Mutating an antibody Fv against a ribosomal subunit interface protein

The target is the ribosomal subunit interface protein from Candidatus Woesebacteria, possibly just one domain of it: MKIDIKTKDLEITEYIQKLVQKKLVSKIDRVTKNLTDDEKKATLRLKKRSRWGFRVNLSMWLPGKHHIFSEEIHKDLQSALVNLREEVISQIKEYKEKHNK

The starting Fv, numbered sequentially along each chain: VH: EVQLQESGPSLVKPSQTLSLTCSVTGDSYIGGFWSWIRKFPGNKLEYMGYIALRGTTYYHPSLKSRISITRDTSKNQYYLQLNSVTTEDTATYYCASGSMDVWGAGTTVTVSS VL: DIVLTQSPATLSVTPGDSVSLSCRASQSIGDELHWYQQKSHESPRLLIKYATELESGIPSRFSGSGSGTDFTLSINSVETEDFGMYFCQQLYLHPLTFGGGTKLEIK

Predicted starting complex, target first:
Amino acid sequence: MKIDIKTKDLEITEYIQKLVQKKLVSKIDRVTKNLTDDEKKATLRLKKRSRWGFRVNLSMWLPGKHHIFSEEIHKDLQSALVNLREEVISQIKEYKEKHNK
Amino acid sequence: EVQLQESGPSLVKPSQTLSLTCSVTGDSYIGGFWSWIRKFPGNKLEYMGYIALRGTTYYHPSLKSRISITRDTSKNQYYLQLNSVTTEDTATYYCASGSMDVWGAGTTVTVSS
Amino acid sequence: DIVLTQSPATLSVTPGDSVSLSCRASQSIGDELHWYQQKSHESPRLLIKYATELESGIPSRFSGSGSGTDFTLSINSVETEDFGMYFCQQLYLHPLTFGGGTKLEIK
């Protein structure tokens, strides 16, 4: 997939890029194997919250102008990404069922 | 393209429960992440909360004791319940997509005896 | 809560004028601000995402600028269809909040 990672109060390090790839991108790609990278474009926003934890959200477009959006807040970044992944995969499965007649 | 439409009563008595339905249709519909927003007289907007496909919710802290957002995936419908309403809950209520690029037409609810 | 203060409350202009609407946040929100238009008897319409990103289908006479605490929506050569209410919204912290609005009206 094509993913644009934007951050606030958090540097994009090699660790963060690997974490996003492992916990989010790889799993989304596995459930969207039949789509090209141009057919699954996403923006991922990662923010470290000033008091506590992280906020992450994903905006993703699928064929037919279908839009997927999800947001998660958690004390640690890995857990926020895993929770985000589960919601996004649930929405992808709903998309597939409505378009797999 | 996705279309959202709010429905429910236009008049509710104080102390009763306000119940609204958001119906989602369109050829680009994806079950997903949906928000409720209201606009008070005087053009003040308040973000009320959301529901995700897997059931996770967020509620505005001032509403948390009396708000409920639920869904029925078989009907493509999303529901707002607001308990113990007062005249201060008089507003136009909107549902919107999670990214807030698509809004319903809005439904005006008056709380009056 | 993050308070968004919009100014002016009302702006009276003639079609063809260029205008700027201000939104000021009570604390830094980076670029996490959206702009909406709402005409009479219509739902809000997203114009600008994340301070500067023009939403698909919005005329290029609309533009957004700013970051941190000070944000501006600019309309180059106002058209008659542009009159109505304009709201900013911050997405930095829950609860998400909106500004009080600016009314753009014909002079």

All structures and binding outcomes here come from a model, and none has been measured.

With light-chain Glu53Pro, predicted affinity is much lower than for the starting design, the initial reference. This CDR-L2 glutamate forms salt bridges with target Lys6 and Arg45. Proline removes the charge and constrains the backbone, either of which could explain why the variant has no reliable pose.

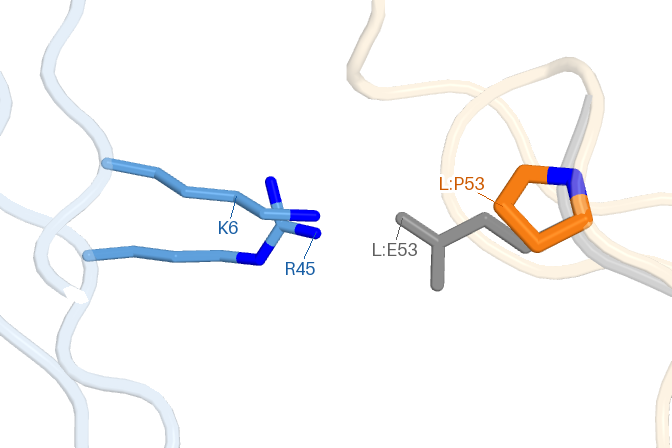
Light-chain Glu53Pro overlaid on the reference pose near target Lys6 and Arg45, with the old side chain gray, the new one orange and the target blue. Only one of the repeated predictions is pictured each time, with dashes for its possible hydrogen bonds; only those that persist from model to model count as bonds in the text.

Heavy-chain Ser28Asn/Gly32Asp/Ser99Gly with light-chain Tyr92Gly is far inferior by the score, and the model cannot place it confidently. In the reference, heavy-chain Ser28 and Ser99 hydrogen-bond to target His66 and His67, and light-chain Tyr92 to target Asp9, Lys47 and Arg55. The new glycines strip away side chains and probably loosen both CDR3 loops, though no single mutation can be blamed.

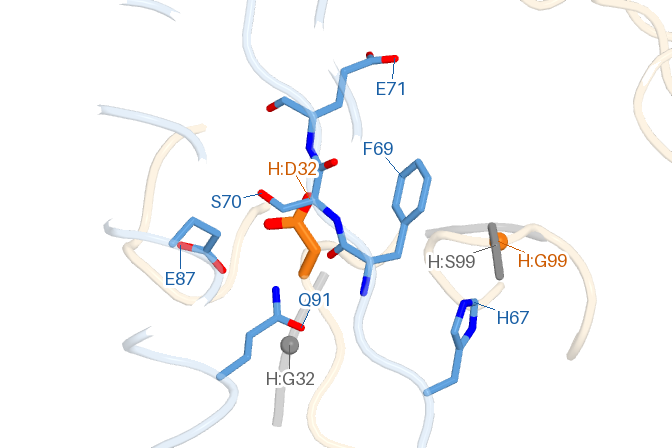
Heavy-chain Gly32Asp/Ser99Gly overlaid on the reference pose near target His67, Phe69 and Gln91.

Heavy-chain Tyr29Phe gives higher predicted affinity and becomes the reference. The CDR-H1 tyrosine rests against target Lys98, whereas phenylalanine settles against target His66, Ile68 and Tyr95, with backbone hydrogen bonds to His66 and His67. Losing the hydroxyl plausibly suits that largely nonpolar patch in this pose.

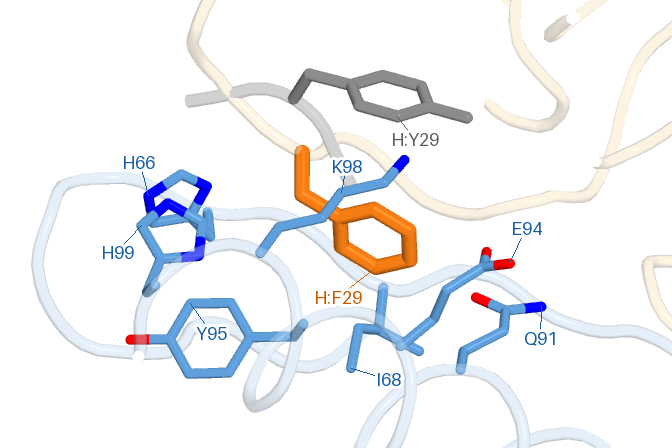
Heavy-chain Tyr29Phe with target His66, Ile68, Tyr95 and Lys98.

Predicted affinity is far lower for heavy-chain Leu53Gly/Arg54Gly plus light-chain Ser28Arg/Tyr50Asp, and no dependable pose emerges. The two CDR-H2 residues cover a target helix: Leu53 lies on its Ser90, Gln91 and Glu94, and Arg54 forms a salt bridge with its Glu87. Glycines would leave that surface bare, although losing light-chain Tyr50 from beside target Arg45 may matter too.

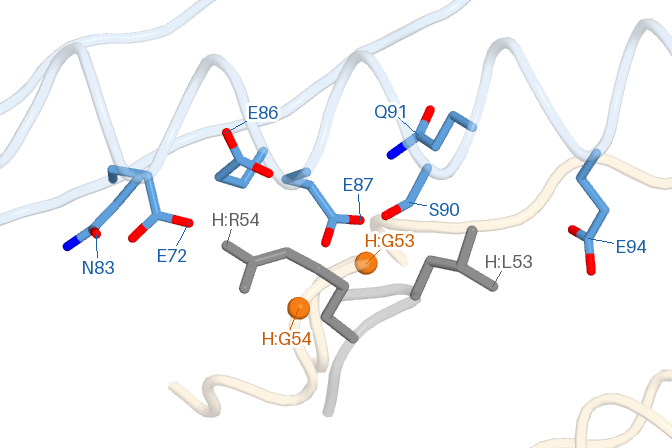
Heavy-chain Leu53Gly/Arg54Gly overlaid on the reference pose near target Glu86, Glu87, Ser90 and Gln91.

Heavy-chain Phe33Glu/Leu53Tyr/Ser99Leu with light-chain His94Ser also has much lower predicted affinity, and its placement is uncertain. Heavy-chain Phe33 lies across target Phe69, Ser70 and Glu71, so glutamate there would trade aromatic packing for a negative charge beside another. The light-chain His94 hydrogen bond to Glu71 is at risk as well.

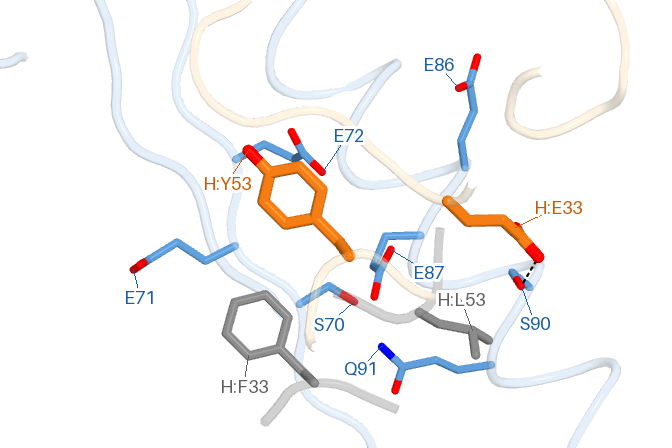
Heavy-chain Phe33Glu/Leu53Tyr with target Ser70, Glu71, Glu87 and Gln91.

Light-chain Leu91Ala alone is far inferior by the score and yields no convincing pose. This CDR-L3 residue hydrogen-bonds to target Lys47 and Arg55 through its backbone, which alanine shares, so the contacts do not explain the drop.

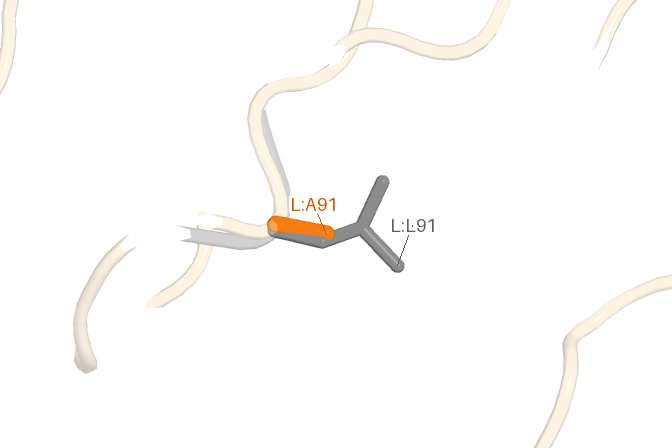
Light-chain Leu91Ala overlaid on the reference pose, with no target residue close enough to draw.

For heavy-chain Ile30Pro/Leu53Ile/Arg54Leu/Gly98Asn, predicted affinity is again much lower, with the pose unresolved. Heavy-chain Ile30 and Gly98 only graze the target in the reference. Leucine at heavy-chain 54 cannot keep arginine's salt bridge to target Glu87 or its hydrogen bond to the Asn83 backbone, making it one likely contributor.

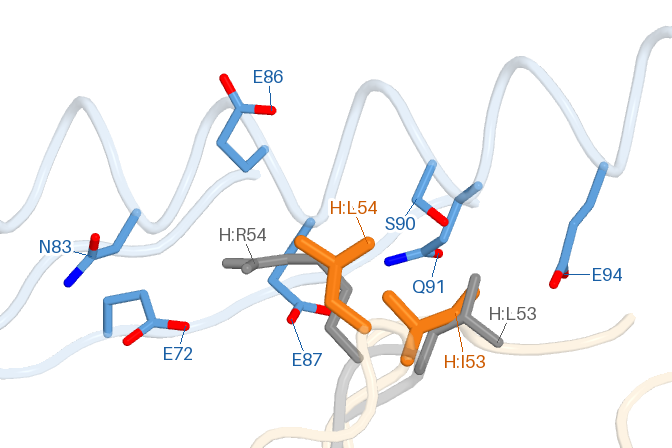
Heavy-chain Leu53Ile/Arg54Leu with target Asn83, Glu86, Glu87 and Ser90.

Heavy-chain Phe29Tyr/Ala52Tyr/Ser99Lys is superior by the score and takes over as the reference. Where Ala52 only met target Glu87, Tyr52 also hydrogen-bonds to target Glu72 and the Glu71 backbone. Lys99 keeps serine's contact with target Phe69, while the restored Tyr29 gives up phenylalanine's packing. The pose shifts, letting light-chain Gln27 and Ser28 hydrogen-bond to target Arg51 and light-chain Asp31 pair with target Lys47. The gain belongs to the combination, and it suggests phenylalanine's advantage depends on the pose.

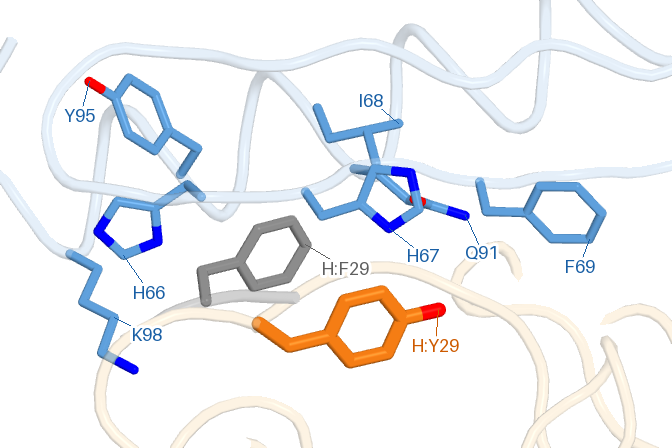
Heavy-chain Phe29Tyr with target His66, His67, Ile68 and Tyr95.

Combining heavy-chain Tyr29Asp/Tyr52Val with light-chain Tyr50Arg/Tyr92Leu makes predicted affinity far lower, and the model settles on no pose. Valine cannot reproduce the heavy-chain Tyr52 hydrogen bonds. Light-chain Tyr50 sits against target Arg55, where another arginine would probably be repelled, and light-chain Tyr92 has both packing and polar contacts to lose along target Arg49, Ser50 and Arg51.

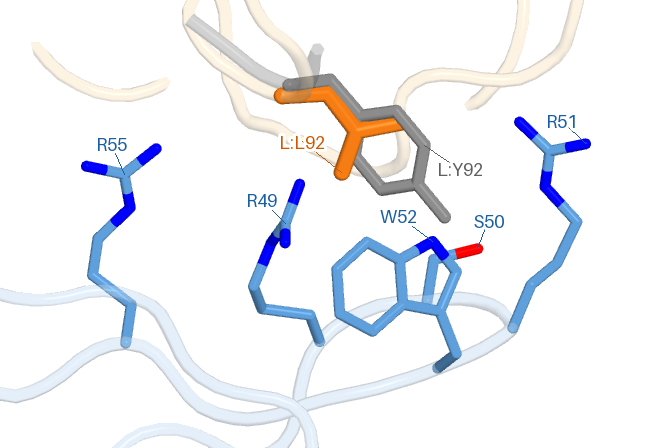
Light-chain Tyr92Leu overlaid on the reference pose near target Arg49, Ser50 and Arg51.

Heavy-chain Gly31Ala/Tyr52Lys/Leu53Phe with light-chain Leu91Ala has higher predicted affinity, making it the new reference. Heavy-chain Lys52 replaces tyrosine's hydrogen bonds with a salt bridge to target Glu72, a sensible match for this acidic patch, while heavy-chain Arg54 loses its salt bridges to Glu72 and Glu87. Phe53 covers the same helix residues as leucine, and Ala31 loses glycine's backbone hydrogen bond to target His67. Light-chain Ala91 keeps the backbone bond to target Arg55. A mutation that is costly alone in an earlier reference can thus belong to a better combination, though individual contributions remain unknown.

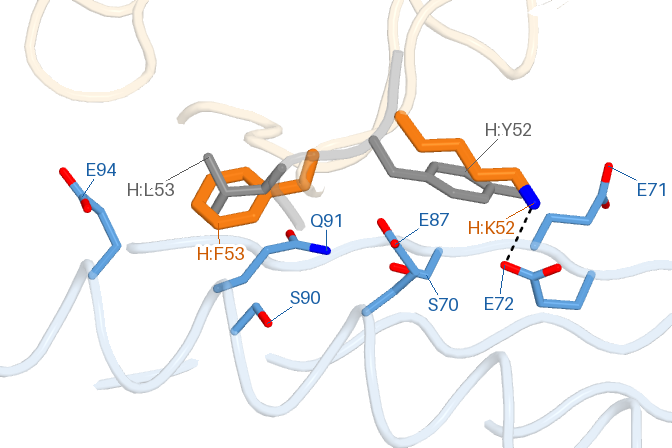
Heavy-chain Tyr52Lys/Leu53Phe with target Glu72, Glu87, Ser90, Gln91 and Glu94.

Heavy-chain Ser28Pro/Gly32Ala plus light-chain Ser28Ala/Asp31Pro is far inferior by the score. Light-chain Pro31 forfeits aspartate's salt bridges to target Lys8 and Lys47. Heavy-chain Pro28 meets target His66 instead of Trp61 and Lys65, and heavy-chain Ala32 reaches target Phe69 as the neighboring Phe33 loses its packing. Lost charge pairing and a disturbed CDR-H1 are both plausible causes.

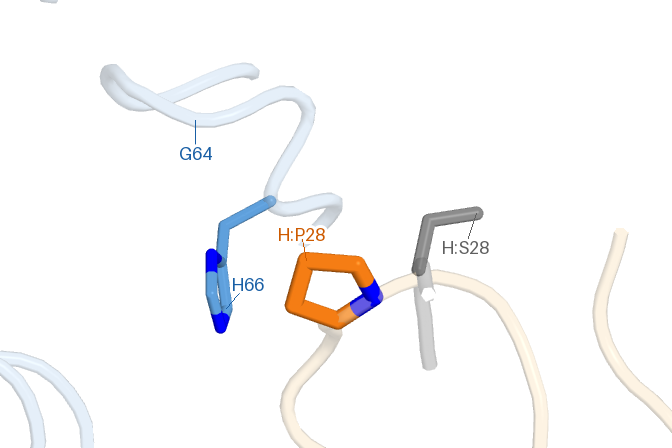
Heavy-chain Ser28Pro near target Gly64 and His66, with the old binder overlaid on the new pose.

With heavy-chain Phe33Leu/Arg54Ile and light-chain Leu93Arg, predicted affinity is much lower. Heavy-chain Leu33 makes no consistent contact where phenylalanine covered target Phe69 and Glu71. Heavy-chain Ile54 touches only target Glu87, whereas arginine also spanned Glu86 and Ser90. Light-chain Arg93 puts a positive charge near target Arg51, so all three changes look unfavorable.

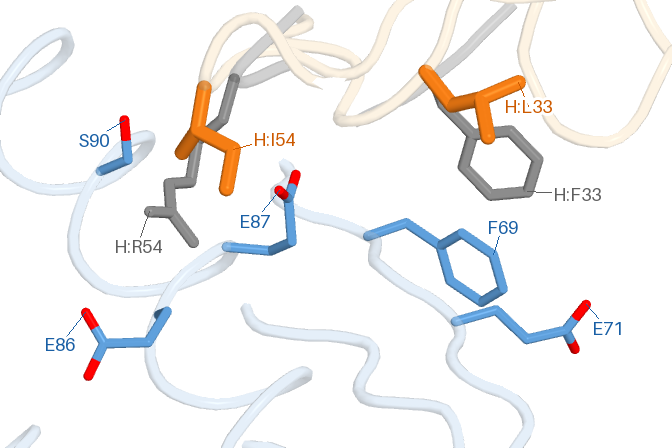
Heavy-chain Phe33Leu/Arg54Ile with target Phe69, Glu71, Glu86, Glu87 and Ser90.

Heavy-chain Tyr29Phe/Lys52Ala/Phe53Leu/Lys99Ser, which restores earlier residues, is far inferior by the score. Ala52 loses the salt bridge to target Glu72, and Phe29 only brushes target His66 this time, while Leu53 and Ser99 preserve their positions' contacts. The pose shifts and light-chain Asp31 loses both salt bridges, suggesting that these heavy-chain residues help position the whole Fv.

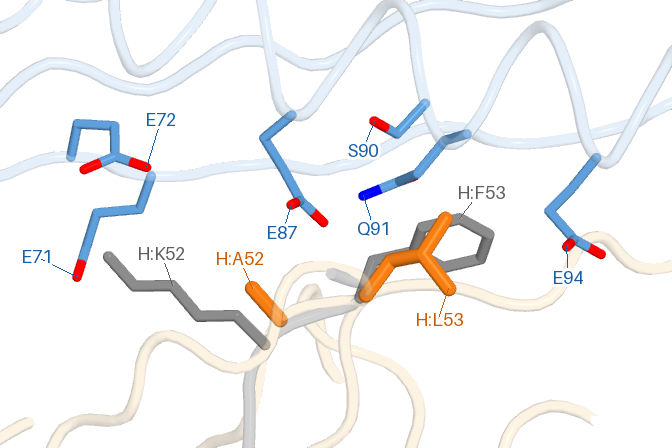
Heavy-chain Lys52Ala/Phe53Leu with target Glu72, Glu87, Ser90 and Gln91.

Light-chain Tyr92Trp leaves predicted affinity about the same, so the reference stays. Tryptophan retains the packing and backbone hydrogen bond with target Arg49, and exchanges tyrosine's Ser50 contacts for packing against target Trp52. CDR-H1 gains backbone hydrogen bonds too, without a net benefit. Either large aromatic ring seems to serve here.

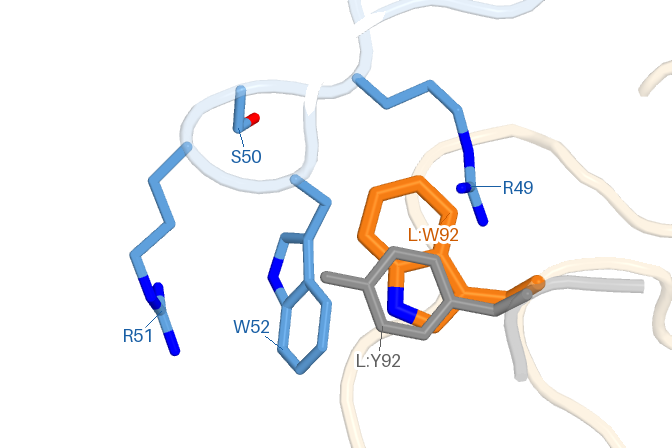
Light-chain Tyr92Trp with target Arg49, Ser50, Arg51 and Trp52.

Predicted affinity is much lower for heavy-chain Tyr29Ile/Gly32Pro/Phe33Trp with light-chain Asp31Asn. Heavy-chain Pro32 and Trp33 both lie against target Phe69, but Ile29 loses tyrosine's contact with target His66. Light-chain Asn31 offers only a hydrogen bond to target Lys47 in place of two salt bridges. That again points to the aspartate's charge, without isolating it.

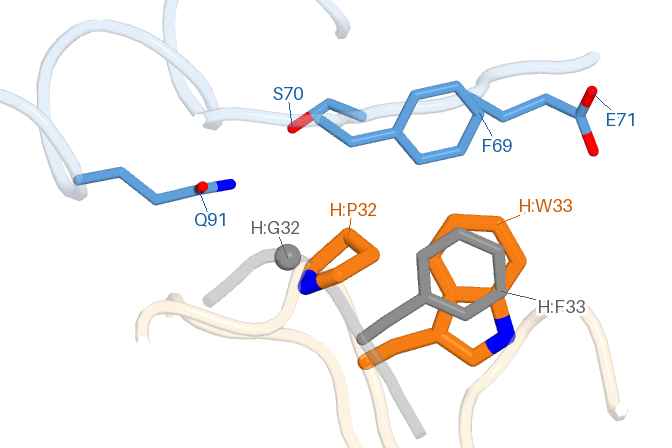
Heavy-chain Gly32Pro/Phe33Trp with target Phe69, Ser70 and Glu71.

Heavy-chain Arg54His by itself is far inferior by the score. The shorter, mostly neutral histidine keeps packing against target Glu87 but loses Glu86, Ser90 and the backbone hydrogen bond, and heavy-chain Phe33 comes off target Phe69 and Glu71. Since this reference has no Arg54 salt bridge, arginine probably contributes through its reach and general charge complementarity.

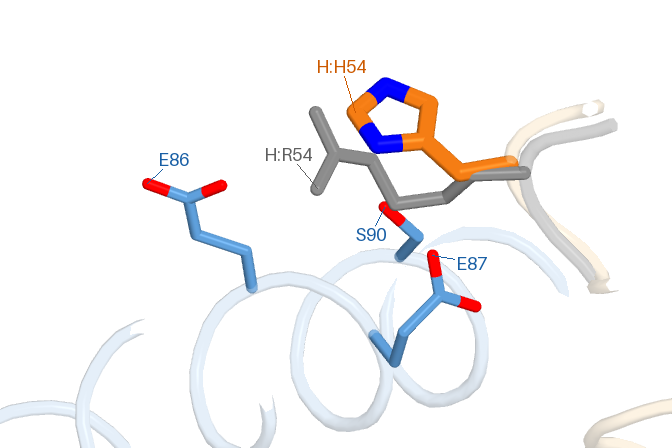
Heavy-chain Arg54His with target Glu86, Glu87 and Ser90.

The best design overall carries heavy-chain Gly31Ala/Ala52Lys/Leu53Phe/Ser99Lys and light-chain Leu91Ala. Its predicted affinity is far higher than the starting design's, and its interface is modelled confidently.

Its sequence is: VH: EVQLQESGPSLVKPSQTLSLTCSVTGDSYIAGFWSWIRKFPGNKLEYMGYIKFRGTTYYHPSLKSRISITRDTSKNQYYLQLNSVTTEDTATYYCASGKMDVWGAGTTVTVSS VL: DIVLTQSPATLSVTPGDSVSLSCRASQSIGDELHWYQQKSHESPRLLIKYATELESGIPSRFSGSGSGTDFTLSINSVETEDFGMYFCQQAYLHPLTFGGGTKLEIK

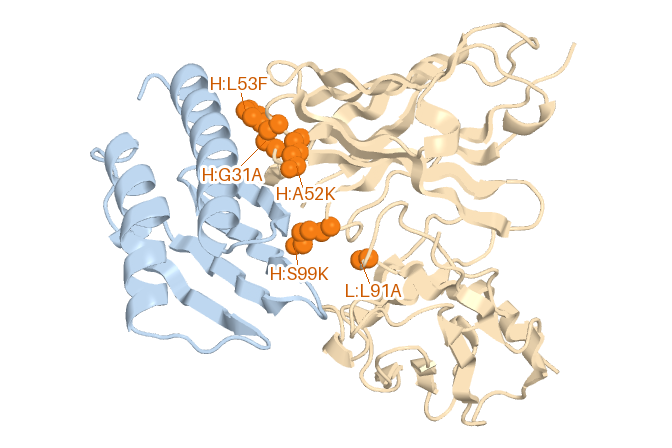
The final complex, with the target pale blue, the binder pale orange and side chains that differ from the start as orange spheres.

The predictions favor a heavy chain that meets the target's Glu72, Glu86 and Glu87 with long, positive side chains, Lys52 and Arg54, and covers the adjoining helix with a bulky hydrophobe such as Phe53. Heavy-chain Phe33 and Lys99 pack around target Phe69, and an aromatic residue at heavy-chain 29 lies by target His66. On the light chain they favor the opposite charge, with Asp31, Glu32 and Glu53 facing the target's Lys8, Lys47, Arg49 and Arg55, plus Tyr50 against Arg55 and tyrosine or tryptophan at 92 against Arg49.

The clearest things to avoid are shortening heavy-chain Arg54 and putting proline at light-chain 53. Evidence from combined mutations also argues against neutralizing light-chain Asp31, adding arginine near the target's basic patch, replacing heavy-chain Phe33, or introducing glycine and proline into contact loops. Choices at heavy-chain 29 and light-chain 91 appear to depend on the rest of the design.